# Shaping a minibinder for a Dyadobacter nuclear transport factor 2 family protein

The surface that the binder covers on this nuclear transport factor 2 family protein from Dyadobacter is built mainly from helices and their adjoining loops. It mixes nonpolar side chains with small polar and positively charged ones.

Target sequence: MKRNILIFIFLILAATSFKYRSKTQAGILNPDSRVLIEQIADSSHDPDLGIKTEKDEIRSLENQEREAFIKKDTAKLSSLWSAALVVTNPDNSVETLSDIKIDFSKNRKPMVSFDRIIEKITINDNVAVVMGHETTTVSLDSDYQEKGVTRRFTNIWMKNGSDWKLAARQATNISEK

Starting binder, a 70-residue helical miniprotein: SSAGMTEEQKDFKRGFAEGYREEIKDIQEEIDDLENSGDDSKDTKKEIKRLKRQKKIAQENLDKIEKDLA

Modelled complex:
Amino acid sequence: MKRNILIFIFLILAATSFKYRSKTQAGILNPDSRVLIEQIADSSHDPDLGIKTEKDEIRSLENQEREAFIKKDTAKLSSLWSAALVVTNPDNSVETLSDIKIDFSKNRKPMVSFDRIIEKITINDNVAVVMGHETTTVSLDSDYQEKGVTRRFTNIWMKNGSDWKLAARQATNISEK
Amino acid sequence: SSAGMTEEQKDFKRGFAEGYREEIKDIQEEIDDLENSGDDSKDTKKEIKRLKRQKKIAQENLDKIEKDLA
Repeated sequence: MKRNILIFIFLILAATSFKYRSKTQAGILNPDSRVLIEQIADSSHDPDLGIKTEKDEIRSLENQEREAFIKKDTAKLSSLWSAALVVTNPDNSVETLSDIKIDFSKNRKPMVSFDRIIEKITINDNVAVVMGHETTTVSLDSDYQEKGVTRRFTNIWMKNGSDWKLAARQATNISEK
Repeated sequence: SSAGMTEEQKDFKRGFAEGYREEIKDIQEEIDDLENSGDDSKDTKKEIKRLKRQKKIAQENLDKIEKDLA
């Protein structure tokens, strides 16, 4: 019996974390120093640097998930996915983590290319919201046919202790080729 | 071999293992259907070969998980 295998759309990403410059942390030299408060800055001692560092961590996690999907690296996915993960797929189905694992294990379509573009990261306390778009091309079953799909996505990461885990995702198709 | 895994981490891995076991069973049923069809065309033979490769990949992935759980 053959089921139409839906293309699993939470799959996919391009590596974009590469341009980060990682120096410069002036660090907390004068906690609550006024130099910055005005420090409004708010946040931690160096608010701009703290926020940039967390956003770069989230970009790295997005890329690690993408690579783990391409490589079928279930150990890595286990470290990235929350036990409470839920996903809304472009076909309007809502899947829990156990559904997602089964669908991942049953996906047979080889990926030819995958790009993910992160457009916005917003972080508030222990929640990071990532919005972007991604394009995947997979091989179809025969004749070397390929299918490219571009999707809008929102991924929500939540921090528990020191670790960020993917807690929710929604994706919609915006074009197919 | 999986020293230090919590039960939650083990349950996480067991979910993937279940998925691969189901996939291996499904692939074998597809192979059996094609082999029993009487169709020995080149396209059918290529499809059987592709399915056997997919089954091997799924089995290798399952074996890695089961080694971690042992």

All structures and effects on binding described here are computed, not measured. Each variant is compared with the parent, the best design so far. Residues mentioned with numbers up to 70 belong to the binder, and those with higher numbers to the target.

## Variant 1: F12Y/L51E

F12Y/L51E is inferior to the starting design by the score. It adds a hydroxyl to a ring on helix 1 and replaces a leucine on helix 2 with an acid. Neither design docks in a reliable position, so contacts cannot explain the difference.

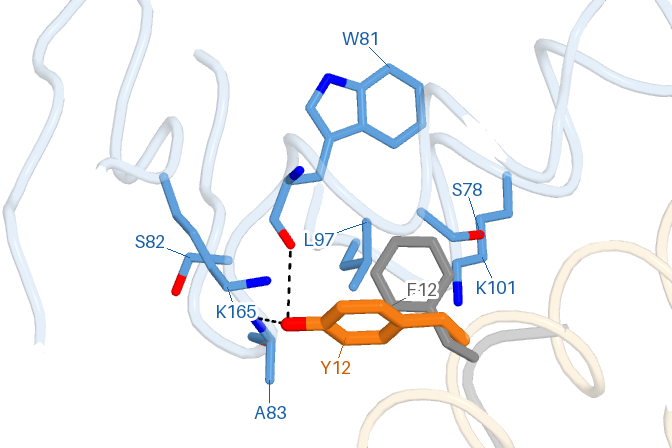
F12Y near target Trp81, Leu97 and Lys101, with the old side chain in gray, the new one in orange and target residues in blue. In every panel, a dashed line is a polar contact in that particular model; the discussion ignores those that don't recur across predictions.

## Variant 2: A58M/N61Y

A58M/N61Y comes out ahead in the prediction and becomes the parent. The binder now adopts a defined position, with Met58 against the target's Arg108 and Tyr61 against Lys72. Arginine and lysine have long hydrocarbon stems, which these larger helix 2 side chains plausibly cover. Either mutation, or both, may be responsible.

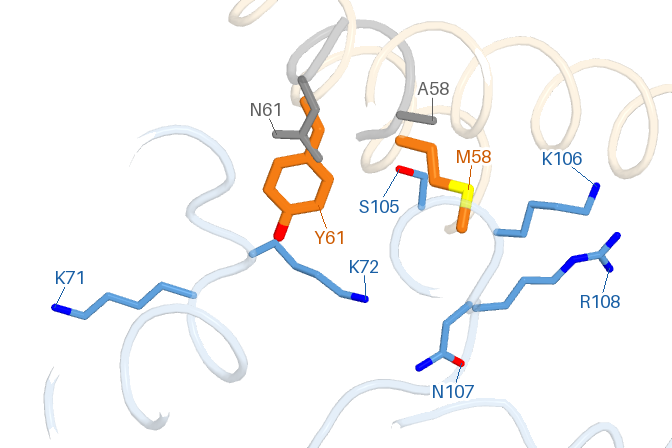
A58M and N61Y with target Lys72 and Arg108.

## Variant 3: E8D/E23R

E8D/E23R is predicted to bind much more weakly. In the parent's helix 1, Glu8 only grazes the target's Ala83, whereas Glu23 forms salt bridges with Lys106 and Arg108. Arg23 would bring a positive charge beside two others, and that repulsion may be why the variant has no dependable placement.

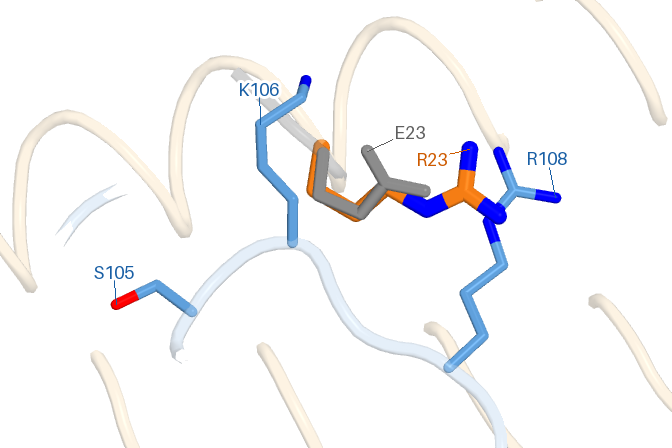
E23R overlaid on the parent's pose, beside target Lys106 and Arg108.

## Variant 4: F16Y/E30F

F16Y/E30F comes out behind in the prediction, and its docking is uncertain. The parent's Phe16, on helix 1, nestles among the target's Thr74, Leu77, Trp81, Lys101 and Phe104, where an added hydroxyl may fit poorly. E30F also removes the acid that pairs with Arg108, so there are two possible causes.

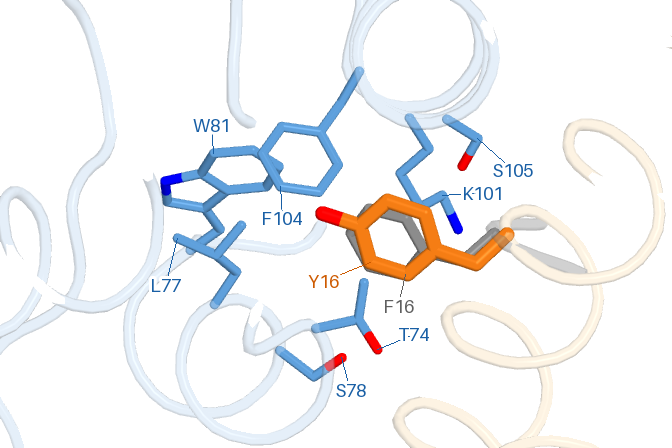
F16Y overlaid on the parent's pose, among target Leu77, Trp81 and Phe104.

## Variant 5: F16Y/G19A

By the score, F16Y/G19A is far inferior. The parent's Gly19 lightly touches the target's Ile102, Ser105 and Lys106, and alanine adds a methyl there. No reliable complex emerges. A second loss with Tyr16 casts suspicion on its hydroxyl, but leaves the effect of Ala19 unresolved.

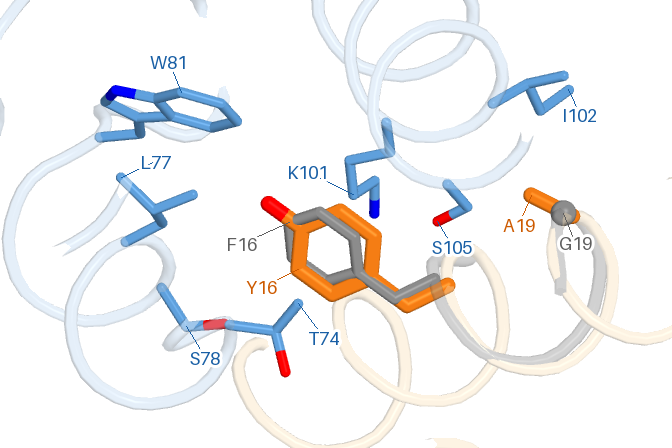
F16Y and G19A overlaid on the parent's pose, near target Trp81, Ile102 and Ser105.

## Variant 6: F16L/E22Q/E47D

Much weaker binding is predicted for F16L/E22Q/E47D, which fails to settle on the target. In the parent, Glu22 just brushes Lys106, and Glu47 on helix 2 makes no lasting contact. Position 16 is thus the likeliest cause: leucine is nonpolar but offers less surface than the phenyl ring.

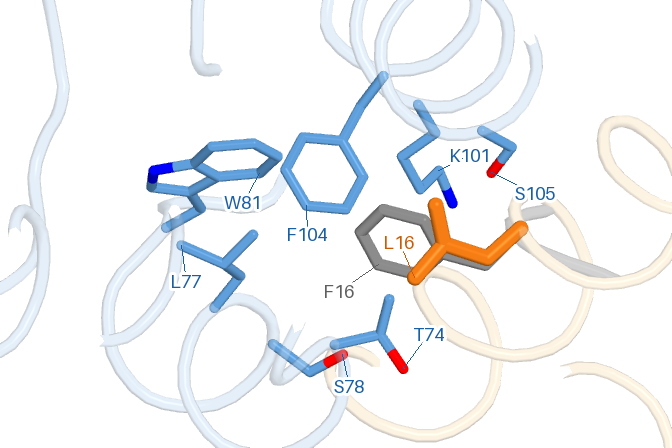
F16L overlaid on the parent's pose, among target Leu77, Trp81 and Phe104.

## Variant 7: I27H/K46G

I27H/K46G falls far behind in the prediction, with no clear binding position. The parent's Ile27 rests against the target's Arg108, and Lys46 forms a salt bridge with Asp143. Histidine makes the first site more polar, while glycine removes the charge at the second and may loosen helix 2.

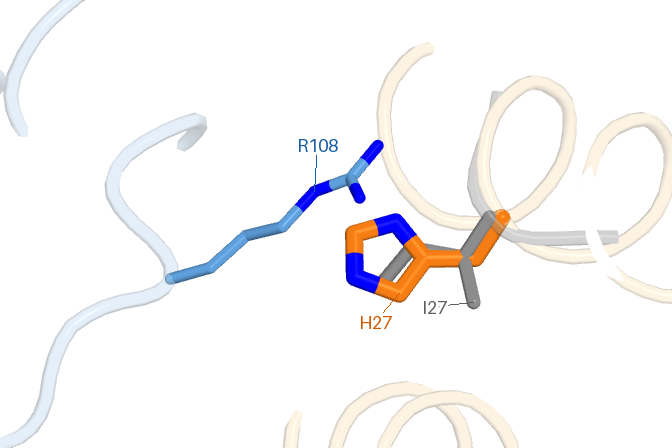
I27H overlaid on the parent's pose, next to target Arg108.

## Variant 8: F12Q/E23A

The score rates F12Q/E23A as far inferior. The parent's Phe12 lies against the target's Leu77, Ser78, Trp81, Leu97 and Lys101, a largely nonpolar setting that probably suits glutamine poorly. Ala23 also gives up the charge of Glu23, and the variant's uncertain placement cannot show which change matters.

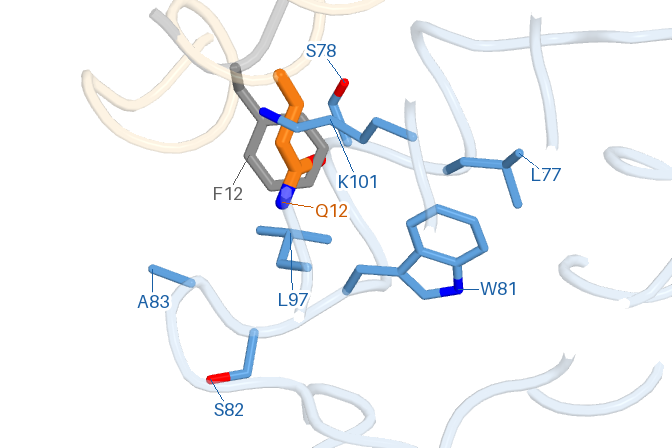
F12Q overlaid on the parent's pose, near target Leu77, Trp81 and Leu97.

## Variant 9: F12H/G19M/Q54F

F12H/G19M/Q54F is expected to bind far more weakly and has no well-defined pose. His12 puts a polar ring in the nonpolar patch, and Met19 adds bulk where helix 1 runs close to the target. On helix 2, Phe54 cannot make the side-chain hydrogen bond that Gln54 offers to the backbone of Arg108. Any of these could contribute.

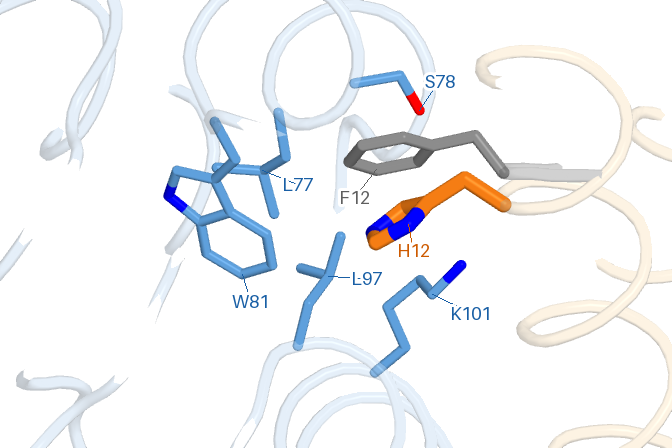
F12H overlaid on the parent's pose, near target Trp81, Leu97 and Lys101.

## Variant 10: E23D/Y61Q

The prediction puts E23D/Y61Q far behind, without a trustworthy docking position. Aspartate keeps the charge of Glu23, but has a shorter reach toward the target's Lys106 and Arg108 and is less favorable in a helix. Gln61 removes the ring that covers Lys72. Preserving charge is not enough in this pair.

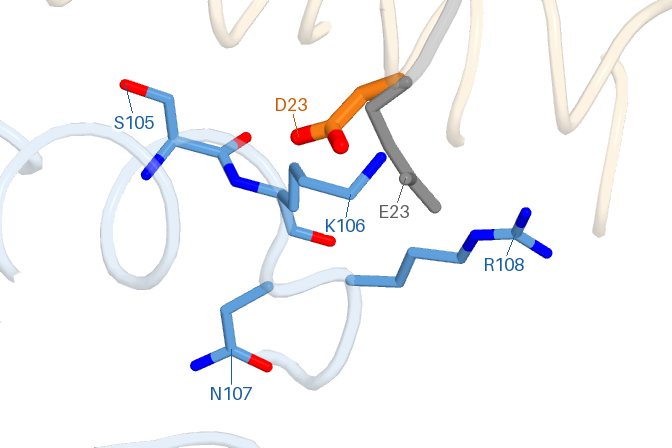
E23D overlaid on the parent's pose, beside target Lys106 and Arg108.

## Variant 11: F16L/G19Y/Y20L

For F16L/G19Y/Y20L, predicted binding is much weaker. The variant removes the ring of Phe16 and that of Tyr20, which rests on the target's Ser105, and adds one at the close approach of Gly19. Lost packing and crowding are both plausible, though the model is too uncertain to confirm either.

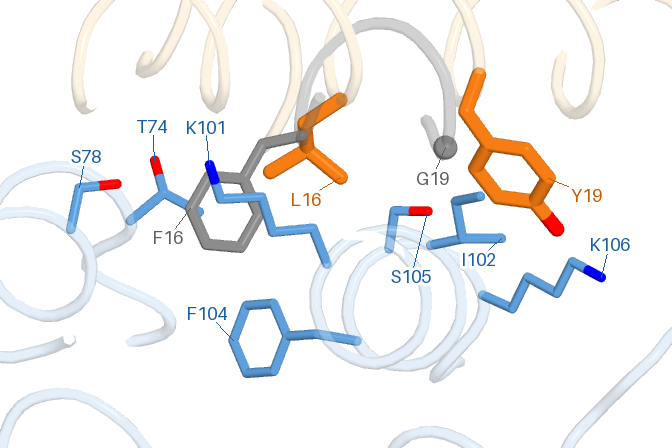
F16L and G19Y with target Lys101, Ile102, Phe104 and Ser105.

## Variant 12: F12I/G19A/E23A

F12I/G19A/E23A is far inferior by the score. Ile12 stays nonpolar but is smaller than phenylalanine, Ala19 adds a methyl, and Ala23 forfeits the salt bridges to the target's Lys106 and Arg108. This parent may have too few other contacts to absorb the changes, since the complex loses its defined arrangement.

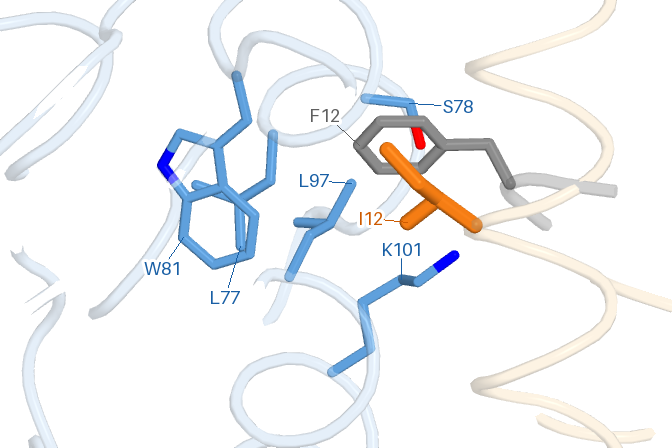
F12I overlaid on the parent's pose, near target Trp81, Leu97 and Lys101.

## Variant 13: F12L/E23A

F12L/E23A is predicted to bind more weakly, again with doubtful docking. The loss is smaller than for F12Q/E23A, which differs only at position 12. This suggests that the patch around the target's Leu77 and Leu97 prefers a hydrocarbon side chain to an amide.

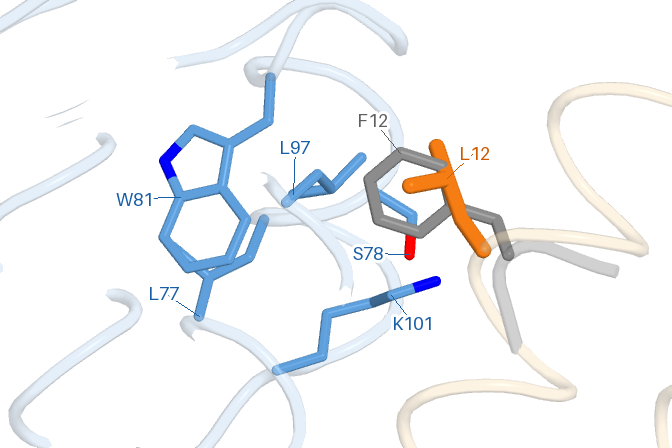
F12L with target Leu77, Trp81 and Leu97.

## Variant 14: F12I/K13L/Q54E

F12I/K13L/Q54E is predicted to bind much more tightly and replaces variant 2 as the parent. Ile12 touches the target's Ser78, Leu97 and Lys101, lacking the old ring's contacts with Leu77 and Trp81. Where Lys13 only skimmed Ala75, Leu13 packs against Thr74 and Ser78. Glu54 trades the hydrogen bond to the backbone of Arg108 for a salt bridge with its side chain.

Nearby, Glu8 gains a hydrogen bond to the backbone of Ala83, and Gln9 meets Ser78. Broader nonpolar coverage and a better charge match with this lysine-rich surface may both help, though no mutation is isolated.

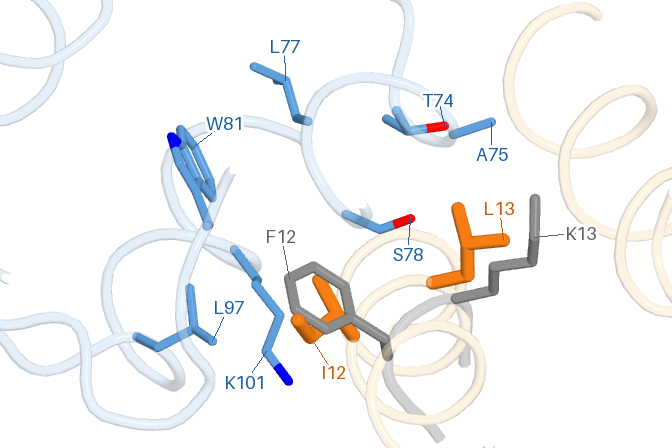
F12I and K13L with target Thr74, Ser78, Leu97 and Lys101.

## Variant 15: G19A/E23A

G19A/E23A is superior by the score and is carried forward. Gly19 made only glancing contacts, whereas Ala19 packs against the target's Lys101 and Ile102. It also makes a backbone hydrogen bond to Ser105, while Phe16 loses its own, and Ile12 gains one to Lys101. Ala23 surrenders the salt bridge to Arg108 but lies against Ser105 and Lys106. Small, helix-favoring side chains appear to let helix 1 sit snugly.

This design differs from the much poorer variant 12 only by K13L/Q54E. That pair, which includes another acid for Arg108, may provide the support the alanines need.

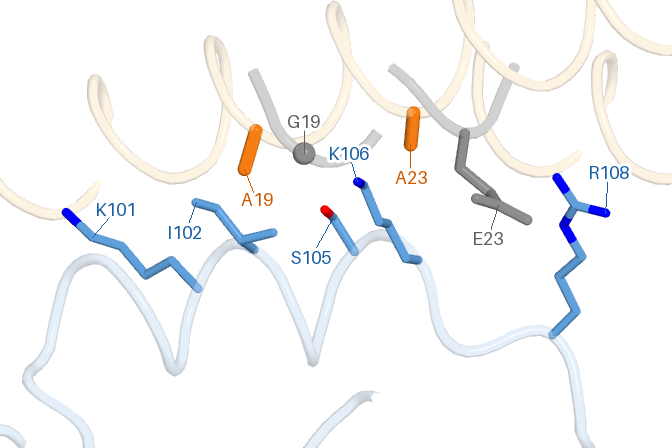
G19A and E23A with target Lys101, Ile102, Ser105 and Lys106.

## Variant 16: K25A/D26E

K25A/D26E comes out about level in the prediction, so the parent is retained. Position 25 on helix 1 has no persistent target contact as either lysine or alanine. Glu26 keeps the salt bridge that Asp26 makes with Lys106, whose flexible side chain can presumably reach either acid.

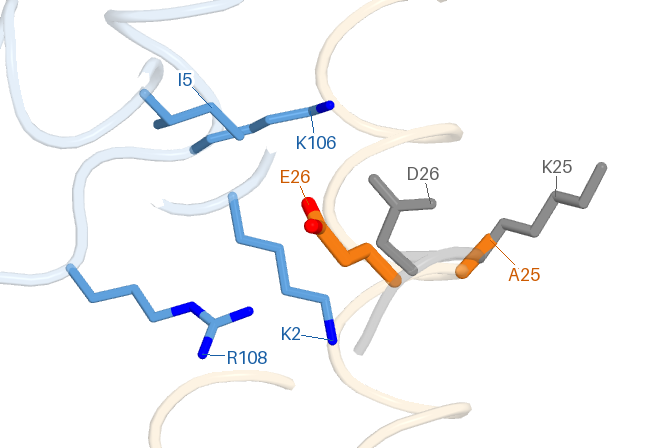
K25A and D26E, with target Lys106 and Arg108 among the residues drawn.

## Variant 17: F16N/A19S

Predicted binding is far weaker with F16N/A19S, and the binder's position becomes uncertain. Asn16 replaces the ring beside the target's Leu77, Trp81 and Phe104 with a short amide, and Ser19 adds a hydroxyl beside Ile102. Both probably put polar groups where nonpolar packing is preferred.

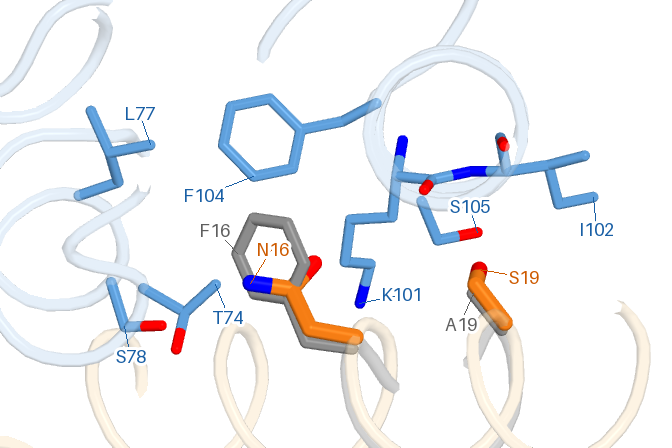
F16N and A19S overlaid on the parent's pose, near target Leu77, Ile102 and Phe104.

## Variant 18: F16L/M58Q

F16L/M58Q ends up behind the parent in the prediction, although it stays docked. Leu16 retains the target's Thr74 and Lys101 but loses Leu77, Trp81 and Phe104. Gln58 exchanges methionine's packing on Arg108 for a hydrogen bond to the backbone of Ser105. Ile12 picks up Trp81 but loses its hydrogen bond to Lys101, Leu13 shifts from Ala75 to Ser78, and Ala19 stops touching Lys101. The new contacts apparently do not repay the lost packing.

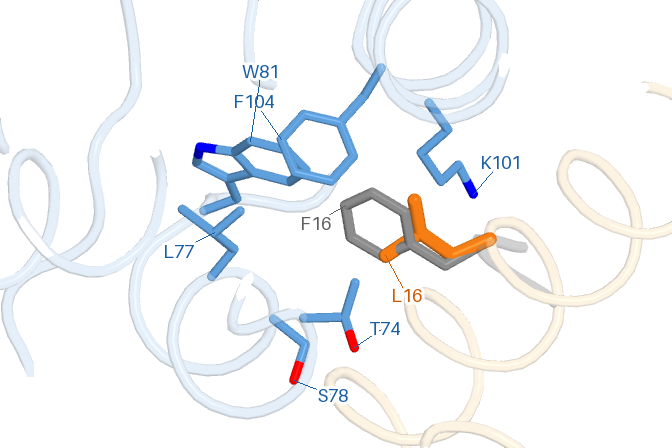
F16L with target Thr74, Leu77, Trp81, Lys101 and Phe104.

## What this target wants from a binder

The best design is variant 15, carrying F12I/K13L/G19A/E23A/Q54E/A58M/N61Y. It is far superior to the start by the score and has a confidently modelled interface.

Final sequence: SSAGMTEEQKDILRGFAEAYREAIKDIQEEIDDLENSGDDSKDTKKEIKRLKREKKIMQEYLDKIEKDLA

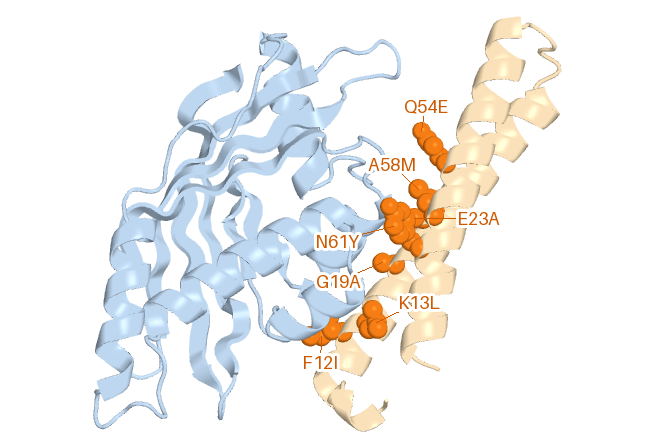
The final complex, with the target in pale blue, the binder in pale orange and side chains that differ from the start as orange spheres.

The predictions favor a nonpolar core on helix 1. Phe16 reaches the target's Leu77, Trp81 and Phe104, and every variant that replaces it fares worse, though always alongside other mutations. Ile12 and Leu13 extend the coverage to Leu97, Thr74 and Ala75, with Glu8 and Gln9 at the edge. Alanines at 19 and 23 suit the close approach to Ile102, Ser105 and Lys106 once Ile12, Leu13 and Glu54 are present, and Tyr20 adds contact with Ser105.

Around the target's basic residues, the predictions favor acids for the charged tips and nonpolar groups for the stems. Glu30 and Glu54 pair with Arg108 while Ile27 and Met58 pack against it, and either acid at 26 serves Lys106. Tyr61 on Lys72 and Ile65 on Thr74 complete the contribution of helix 2.

The changes to avoid, judging from these combined mutations, are polar side chains at 12 or 16, a smaller residue at 16, bulk at 19, positive charge at 23 and loss of the packing around Arg108 and Lys72.